Designing a minibinder for a Hymenobacter DUF4844 domain-containing protein

A tyrosine set in an aspartate-rich loop is the landmark of this site on the target, a DUF4844 domain-containing protein from Hymenobacter. Acidic helices flank the loop, and a leucine and a phenylalanine end the chain nearby. The binder is an 80-residue minibinder with three helices. All structures here are computed, and the effect of each mutation is inferred from those models rather than measured.

Target sequence: MNGLIHKLEAYKSRDNFPVKEWANRGLMPSDDDIRQGMNLAVSEFADFLIAQISDGTIEPVDLQDKVQEYFDERDNYDFDTEEREYIVDVQCELVQLVGVNCGDLLF

Starting binder: SPRERRRPKSPEGEAAEREYLRWDAIYKPAKKRKYAMNKGGSPEEQEAALAEYLAVRRVHDFYQDRYNRIAREEYRAAQQ

In silico complex, binder last:
Amino acid sequence: MNGLIHKLEAYKSRDNFPVKEWANRGLMPSDDDIRQGMNLAVSEFADFLIAQISDGTIEPVDLQDKVQEYFDERDNYDFDTEEREYIVDVQCELVQLVGVNCGDLLF
Amino acid sequence: SPRERRRPKSPEGEAAEREYLRWDAIYKPAKKRKYAMNKGGSPEEQEAALAEYLAVRRVHDFYQDRYNRIAREEYRAAQQ
């Protein structure tokens, strides 16, 4: 549990969308303020996951549906398609840590 | 909210917002149907829900991207 929480917390304290990595996706980097918002979206999702696993009463199968609910309720109109896809790729790293199947999620 | 500082004020921007919101209202139920059918639908129901979801998502993403481009351009122009 502590090791898993530390792994999730690491995503809150790093740049998940470093300027140099955008070329690997065939993209120009989004502006700094947009990339800050993208990192905030990852941090908020990490906090959500930490809260779910720290609760101790949520079964792994129920976590899948809880994560889908999060994405159903999330307002994402501030990001374009390429930015949303990049955010999702990072969020998939997070859900895989907690045993959620990213392939079954709809964004 | 940071999102509100980017809302367009021009007639073009307001029209783009209306189209985005119209398709968002279609997209969200289609997404929920797809997820529900993945869990308990027949193969036929899963195929139908997937087709609807992909078609609506393509249109939704187009209007969302158009809205974001216009909103960002207007916001930046207002800051200069």
């Amino acid at each position: 549990m502590n090791g898993l929480i530390h792994k999730l917390e690491a995503y809150k304290s790093r740049d998940n969308f470093p300027v140099k990595e955008w070329a690997n996706r065939g993209l120009m980097p989004s502006d700094d303020d947009i990339r800050q918002g993208m990192n905030l979206a990852v941090s908020e999702f990490a906090d959500f996951l930490i809260a779910q696993i720290s609760d101790g009463t949520i079964e792994p199968v129920d976590l899948q549906d809880k994560v889908q609910e999060y994405f159903d309720e999330r307002d994402n109109y501030d990001f374009d398609t390429e930015e949303r896809e990049y955010i999702v790729d990072v969020q998939c790293e997070l859900v895989q840590l907690v045993g959620v199947n990213c392939g079954d999620l709809l964004f | 909210s940071p999102r509100e500082r980017r809302r367009p004020k021009s007639p073009e921007g307001e029209a783009a917002e209306r189209e985005y919101l119209r398709w968002d209202a279609i997209y969200k139920p289609a997404k929920k149907r797809k997820y529900a059918m993945n869990k308990g639908g027949s193969p036929e129901e899963q195929e139908a829900a997937l087709a609807e979801y992909l078609a609506v998502r393509r249109v939704h993403d187009f209007y969302q991207d158009r809205y974001n481009r216009i909103a960002r351009e207007e916001y930046r122009a207002a800051q200069q």

The binder's helix 1 lies near target Asp33 and Asp75. Helix 2 runs past target Asp65, Asp72 and the terminal Leu106 and Phe107, while helix 3 follows the Tyr77 loop to Arg84. Every mutation is in the binder. Each design is built on and compared with the template, meaning the best design so far.

1. With R5L+Y35F, the binder likely ranks far below the template. Binder position 5, in helix 1, has no steady target contact as either arginine or leucine. In helix 2, Tyr35 hydrogen-bonds to target Asp65 and rests against Gln68. Phenylalanine keeps the Gln68 contact and adds target Leu106, but has no hydroxyl for the aspartate. Binder Lys31 and Lys32 also stop packing against target Asp72. The missing hydroxyl is a plausible cause, though this pair of mutations cannot establish it. The template stays.

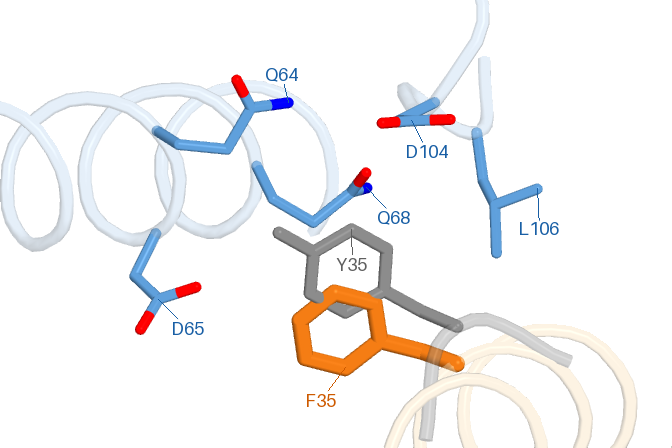
Y35F near target Asp65, Gln68 and Leu106, with the old side chain in gray, the new one in orange and target residues in blue. Dashes in these pictures mark polar contacts in a single prediction; the text follows the consensus of the predictions, so the two can differ.

2. In the K31N variant, the predicted bond with the target is much weaker than in the template. Binder Lys31, in helix 2, forms a salt bridge with target Asp72, hydrogen-bonds to the Phe71 backbone and lies against Leu106. Asparagine hydrogen-bonds to Asp72 but gives up the rest. Lysine offers a long hydrocarbon stem with a charged tip, and a short, neutral amide probably replaces neither.

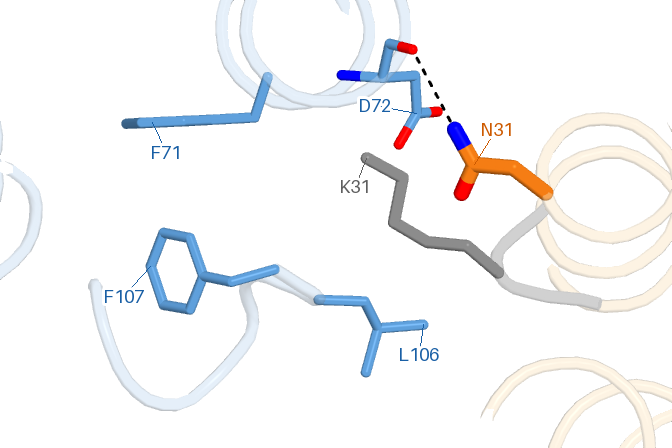
K31N beside target Phe71, Asp72, Leu106 and Phe107.

3. Under K39L, predicted affinity for the target falls sharply. Binder Lys39, further along helix 2, makes a salt bridge with target Asp65. The leucine variant cannot be placed on the target with confidence, so its contacts are unknown. Leucine cannot pair with a carboxylate, which suggests that this salt bridge helps hold the helix in place.

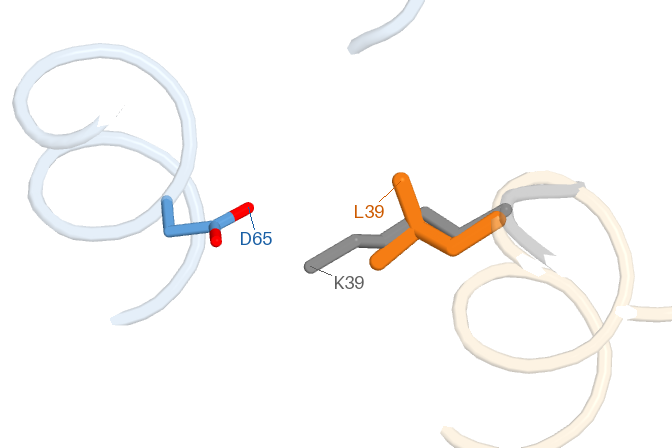
K39L near target Asp65, with the variant laid onto the template's pose.

4. In simulations of the complex, the Y27F variant is predicted to bind about as favorably as the template. The binder's Tyr27, in helix 2, hydrogen-bonds to the backbone of target Phe107, whereas phenylalanine only grazes that residue. Elsewhere, binder Arg3 gains a contact with target Gly37. This hydroxyl seems dispensable, but removing it brings no advantage, and the template keeps Tyr27.

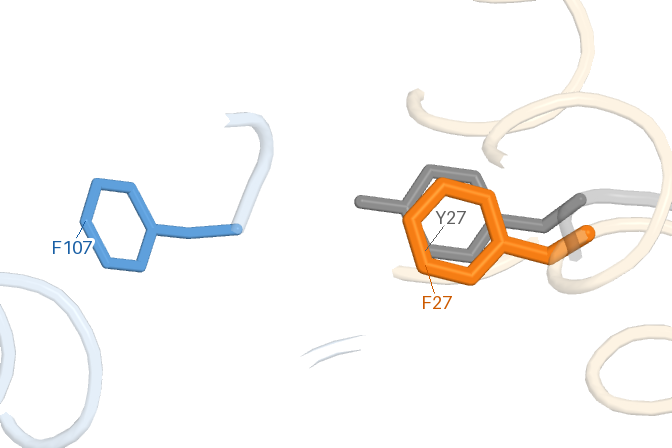
Y27F beside target Phe107.

5. Y53H+R72D is worth a look, because it is predicted to impair binding severely. Both positions are in helix 3. Binder Tyr53 sits against target Leu106. Binder Arg72 lies on target Ile34, hydrogen-bonds to the Asp78 backbone and forms salt bridges with Asp80 and Glu83. The variant has no reliable pose. An aspartate among those carboxylates would be expected to repel them, although the smaller, more polar histidine may share the blame.

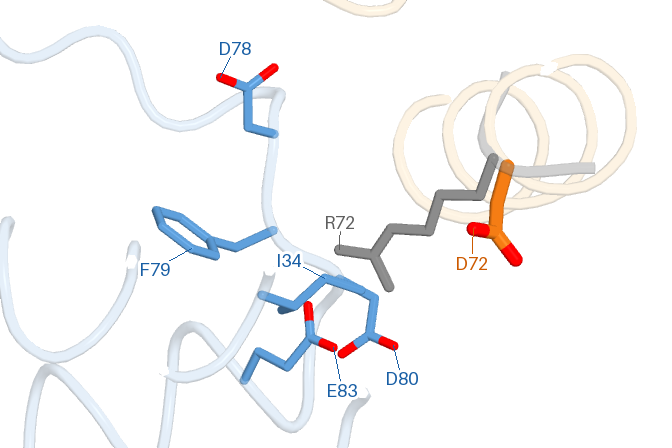
R72D near target Ile34, Asp78, Asp80 and Glu83, with the variant laid onto the template's pose.

6. With R5H, the binder likely ranks alongside the template. Neither side chain at this helix 1 position holds a steady contact with the target. Even facing an acidic surface, a positive charge appears to add little unless it has a partner. The template is unchanged.

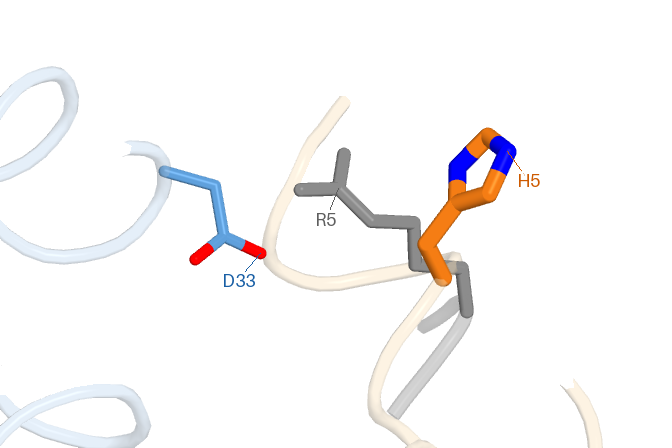
R5H with target Asp33.

7. In the Y35R+D61N variant, the modelled bond with the target is weaker than in the template. Binder Arg35 packs against target Gln68, Asp72 and Leu106 and forms a salt bridge with Asp72, but the tyrosine's hydrogen bond to target Asp65 is gone. Binder Lys32 loses its hold on Asp72. In helix 3, replacing Asp61 with asparagine reduces a salt bridge with target Arg84 to a hydrogen bond. Either change could outweigh the new ion pair.

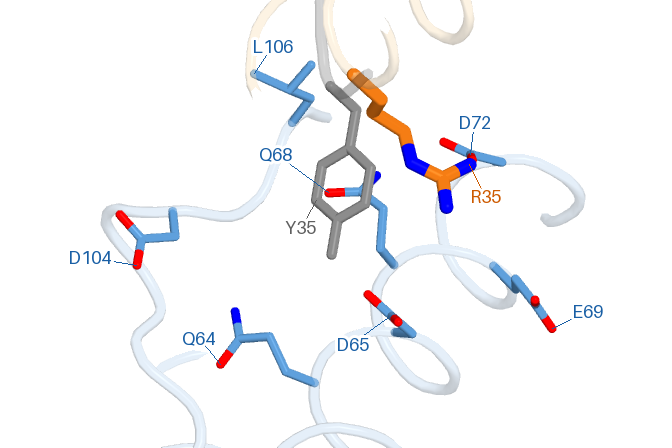
Y35R among target Asp65, Gln68, Asp72 and Leu106.

8. Under R76S, computed affinity for the target holds steady. Binder Arg76, near the end of helix 3, forms a salt bridge with target Asp31, and serine makes no lasting contact. Salt bridges at the rim of an interface compete with water and often contribute little, which may be the case here. The template retains the arginine.

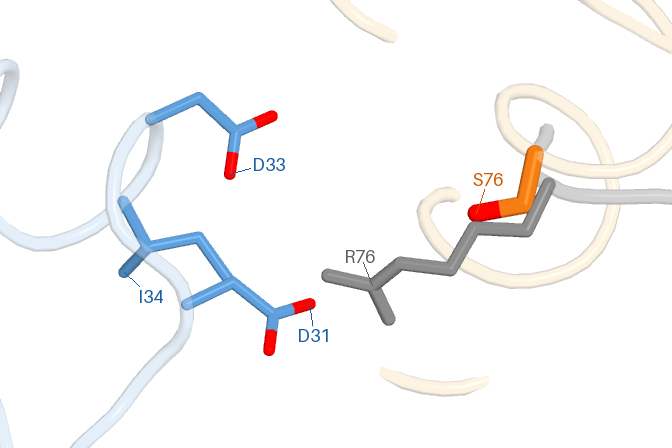
R76S near target Asp31, Asp33 and Ile34.

9. In simulations of the complex, the Y35F variant is expected to bind far less favorably than the template. This isolates one mutation from design 1, and no dependable pose emerges. The only chemical difference is the hydroxyl through which binder Tyr35 bonds to target Asp65, so that bond is probably important. Compare design 4, where the same substitution is tolerated: the value of a hydroxyl depends on its surroundings.

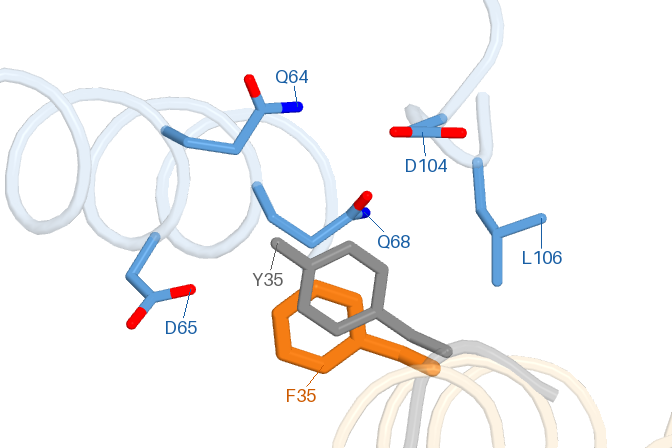
Y35F near target Asp65, Gln68 and Leu106.

10. R6K+N68Y deserves attention because it is expected to impair binding greatly. Binder Arg6, in helix 1, pairs with target Asp33. Binder Asn68, in helix 3, hydrogen-bonds to the backbone of target Tyr77 and Phe79 and touches Asp78. The model cannot settle on a pose for the variant. Lysine preserves the charge, whereas a bulky ring cannot copy an amide's fit to the loop backbone, so N68Y is the likelier cause, though it is not tested alone.

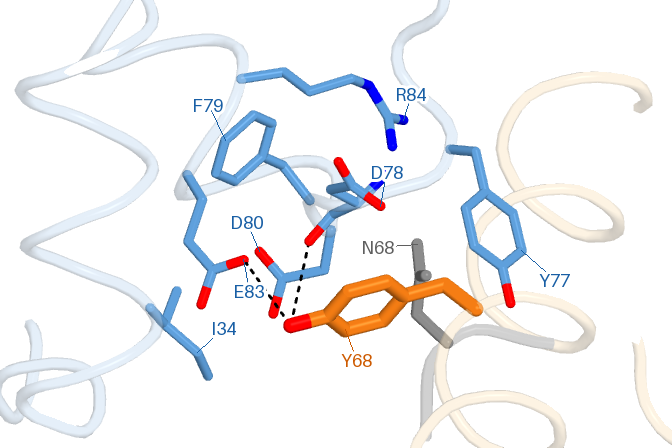
N68Y beside target Tyr77, Asp78, Phe79 and Asp80.

11. With D65L+R76E, the binder likely ranks far below the template. The binder's Asp65, in helix 3, hydrogen-bonds to the side chain and backbone of target Thr81, touches Asp80 and forms a salt bridge with Arg84. Leucine can make none of those polar bonds, and binder Glu76 brings a negative charge to a position that faced target Asp31. The pose is too uncertain to read. Design 8 suggests that losing Arg76 is harmless, but reversing its charge may not be.

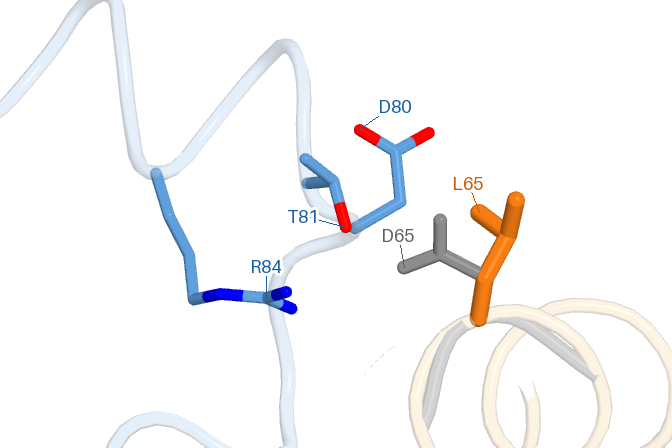
D65L near target Asp80, Thr81 and Arg84, with the variant laid onto the template's pose.

12. In the K31E+Y53F variant, the bond with the target is predicted to be much weaker than in the template. Binder Phe53 still rests on target Leu106, as the tyrosine does. Binder Glu31, however, loses the lysine's contacts with target Phe71 and Leu106 and puts a like charge next to Asp72. Together with design 2, this points to position 31 as the probable source of the loss.

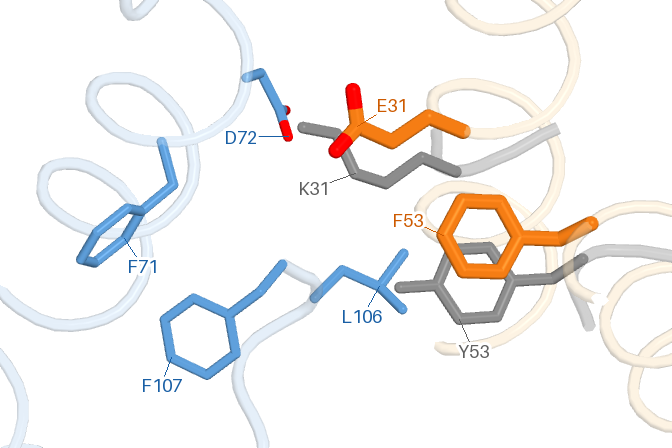
K31E+Y53F with target Phe71, Asp72, Leu106 and Phe107.

13. Under Q64N, predicted affinity for the target goes up. The binder's Gln64, in helix 3, hydrogen-bonds to the backbone of target Asn76 and to Arg84, and packs against Tyr77 and Arg84. Asparagine, one methylene shorter, stays against Tyr77 and bonds instead to the Phe79 backbone. Binder Asp65 loses its salt bridge with target Arg84, and binder Asn68 its packing against target Asp78. The shorter amide may fit the loop better, though the contacts alone do not explain the gain. This design becomes the template.

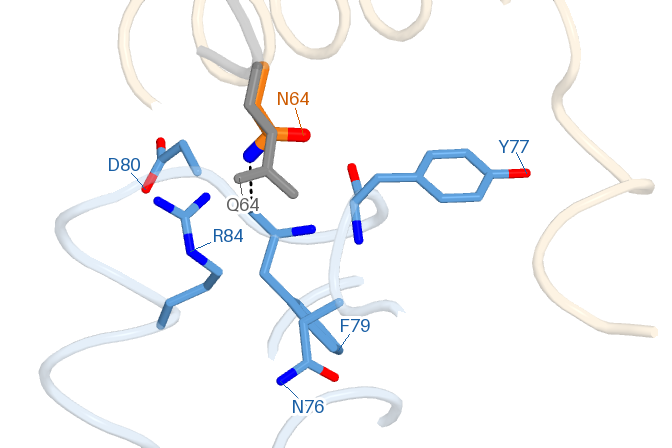
Q64N among target Asn76, Tyr77, Phe79 and Arg84.

14. In simulations of the complex, the D24L+N64H variant is predicted to bind less favorably than the template. Binder Asp24, in helix 2, has no steady contact, and leucine merely brushes target Asp75. Binder His64 packs against target Tyr77 and Arg84 and hydrogen-bonds to Arg84, but loses the bond to the Phe79 backbone. The salt bridge from binder Asp65 to target Arg84 returns. This resembles the glutamine arrangement and hints that the loop backbone is the better partner, although Leu24 may also contribute. The template keeps Asp24 and Asn64.

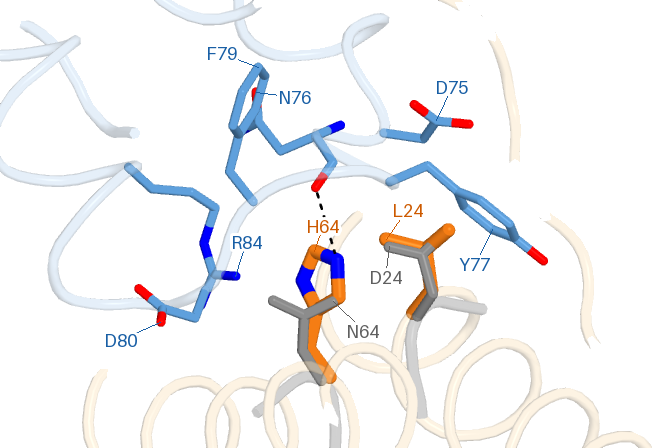
D24L+N64H with target Asp75, Tyr77, Phe79 and Arg84.

15. P2L+H60Y is worth a look, because it is predicted to improve binding. Neither binder Pro2, in helix 1, nor His60, in helix 3, has a steady target contact. Leu2 now lies against target Asp33, Ile34 and Asp78, and Tyr60 reaches target Asn76 with a hydrogen bond. Binder Arg6 adds contacts with target Asp31 and Ile34, and binder Lys32 gains a salt bridge with target Glu73, while Lys31 stops packing against Asp72. Both new side chains plausibly extend the interface, and their shares cannot be separated. Both join Asn64 in the new template.

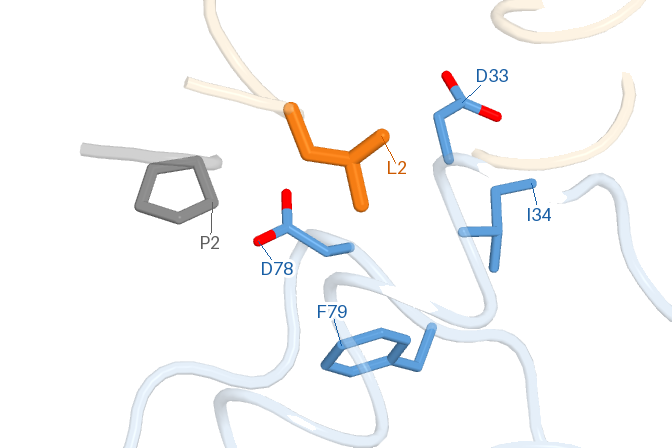
P2L beside target Asp33, Ile34 and Asp78, with the old binder laid onto the new pose.

16. With K32E, the binder likely ranks far below the template. Binder Lys32, in helix 2, lies against target Asp72 and pairs with Glu73, whereas glutamate holds no steady contact. The pose shifts, and binder Arg3 loses its salt bridges with target Asp75 and Asp78. A new one between binder Lys28 and target Asp75 does not appear to compensate. Repulsion from the acidic helix is a reasonable explanation.

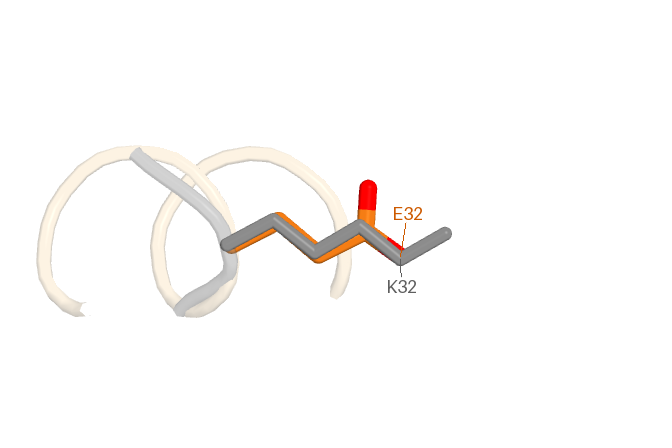
K32E with the old binder laid onto the new pose and no target residue close enough to be drawn.

17. In the R3W+Y35L variant, the computed bond with the target is far weaker than in the template. Binder Arg3, in helix 1, forms salt bridges with target Asp75 and Asp78 and lies against Tyr77, while tryptophan only packs against Asp78. Binder Leu35 touches target Asp72 in place of the tyrosine's partners, Asp65 and Gln68. The binder shifts, and its Leu2 leaves target Asp33 and Asp78. Both mutations remove polar bonds to carboxylates, so either could be responsible.

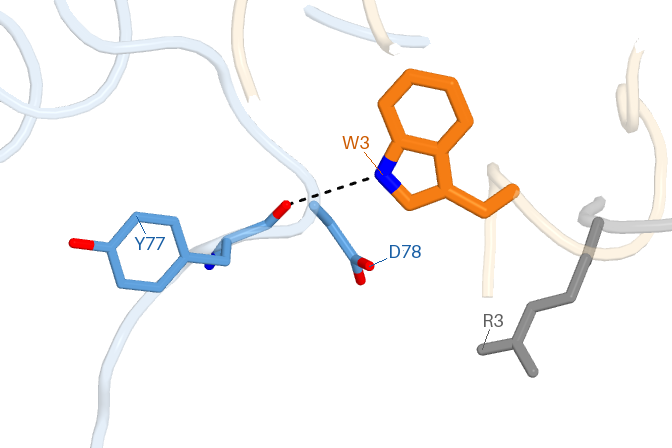
R3W near target Tyr77 and Asp78, with the old binder laid onto the new pose.

18. Under L21Y+K31Y, predicted affinity for the target drops steeply. Both positions are in helix 2. Binder Leu21 rests on target Tyr77, and its replacement makes no steady contact. Binder Tyr31 hydrogen-bonds to target Gln68, Asp72 and the Leu106 backbone, but abandons the lysine's bond to the Phe71 backbone. Binder Tyr35 also loses its bond to target Asp65. The new hydrogen bonds seem not to make up for the displaced ones, though Tyr21 may add to the loss. The template stands.

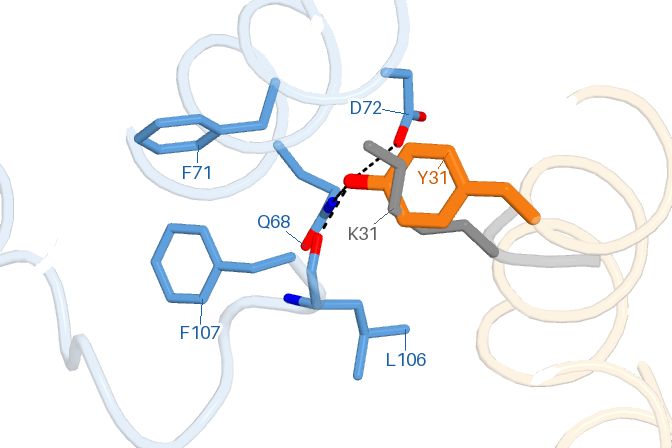
K31Y among target Gln68, Phe71, Asp72, Leu106 and Phe107.

The best design overall is design 15, which carries P2L+H60Y+Q64N. It is predicted to bind far better than the starting binder, and its interface is modelled with confidence.

Final binder: SLRERRRPKSPEGEAAEREYLRWDAIYKPAKKRKYAMNKGGSPEEQEAALAEYLAVRRVYDFYNDRYNRIAREEYRAAQQ

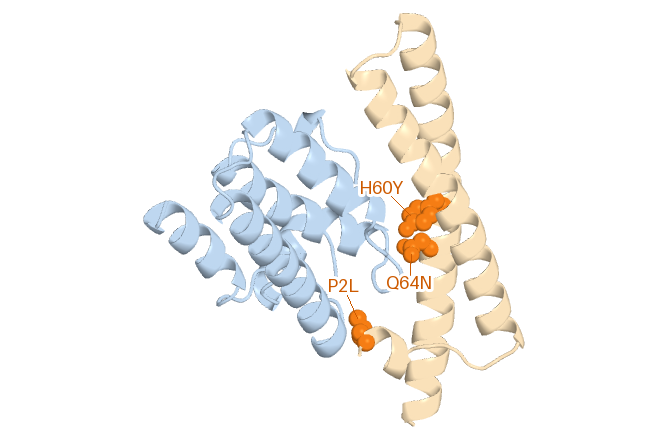
The whole final complex, with the target in pale blue, the binder in pale orange and the side chains that differ from the start as orange spheres.

On binder helix 2, the predictions favor lysines and a tyrosine hydroxyl facing the target's acidic helix. Lys31 reaches the backbone of target Phe71 and lies on Leu106, Lys32 meets target Asp72 and Glu73, and Tyr35 and Lys39 share target Asp65. Each has support from a single mutation.

Along the target's Tyr77 loop, the predictions favor a short amide at binder position 64. In the final model, Asn64 bonds to the backbone of target Asn76 and Phe79 and also reaches Arg84. Binder Leu2 over target Ile34 and binder Tyr60 beside target Asn76 are favored as a pair. The evidence is less direct for keeping binder Asn68 on the loop backbone, Arg3 and Arg72 among the target's carboxylates, and Asp61 and Asp65 facing target Arg84 and Thr81, because these change only alongside other mutations.

Binder positions 5, 27 and 76 tolerate the single substitutions tried. Elsewhere, the predictions argue against placing acidic side chains opposite the target's carboxylates, replacing their polar partners with hydrophobic residues, and putting bulky rings where a lysine or a small amide reaches the target's backbone.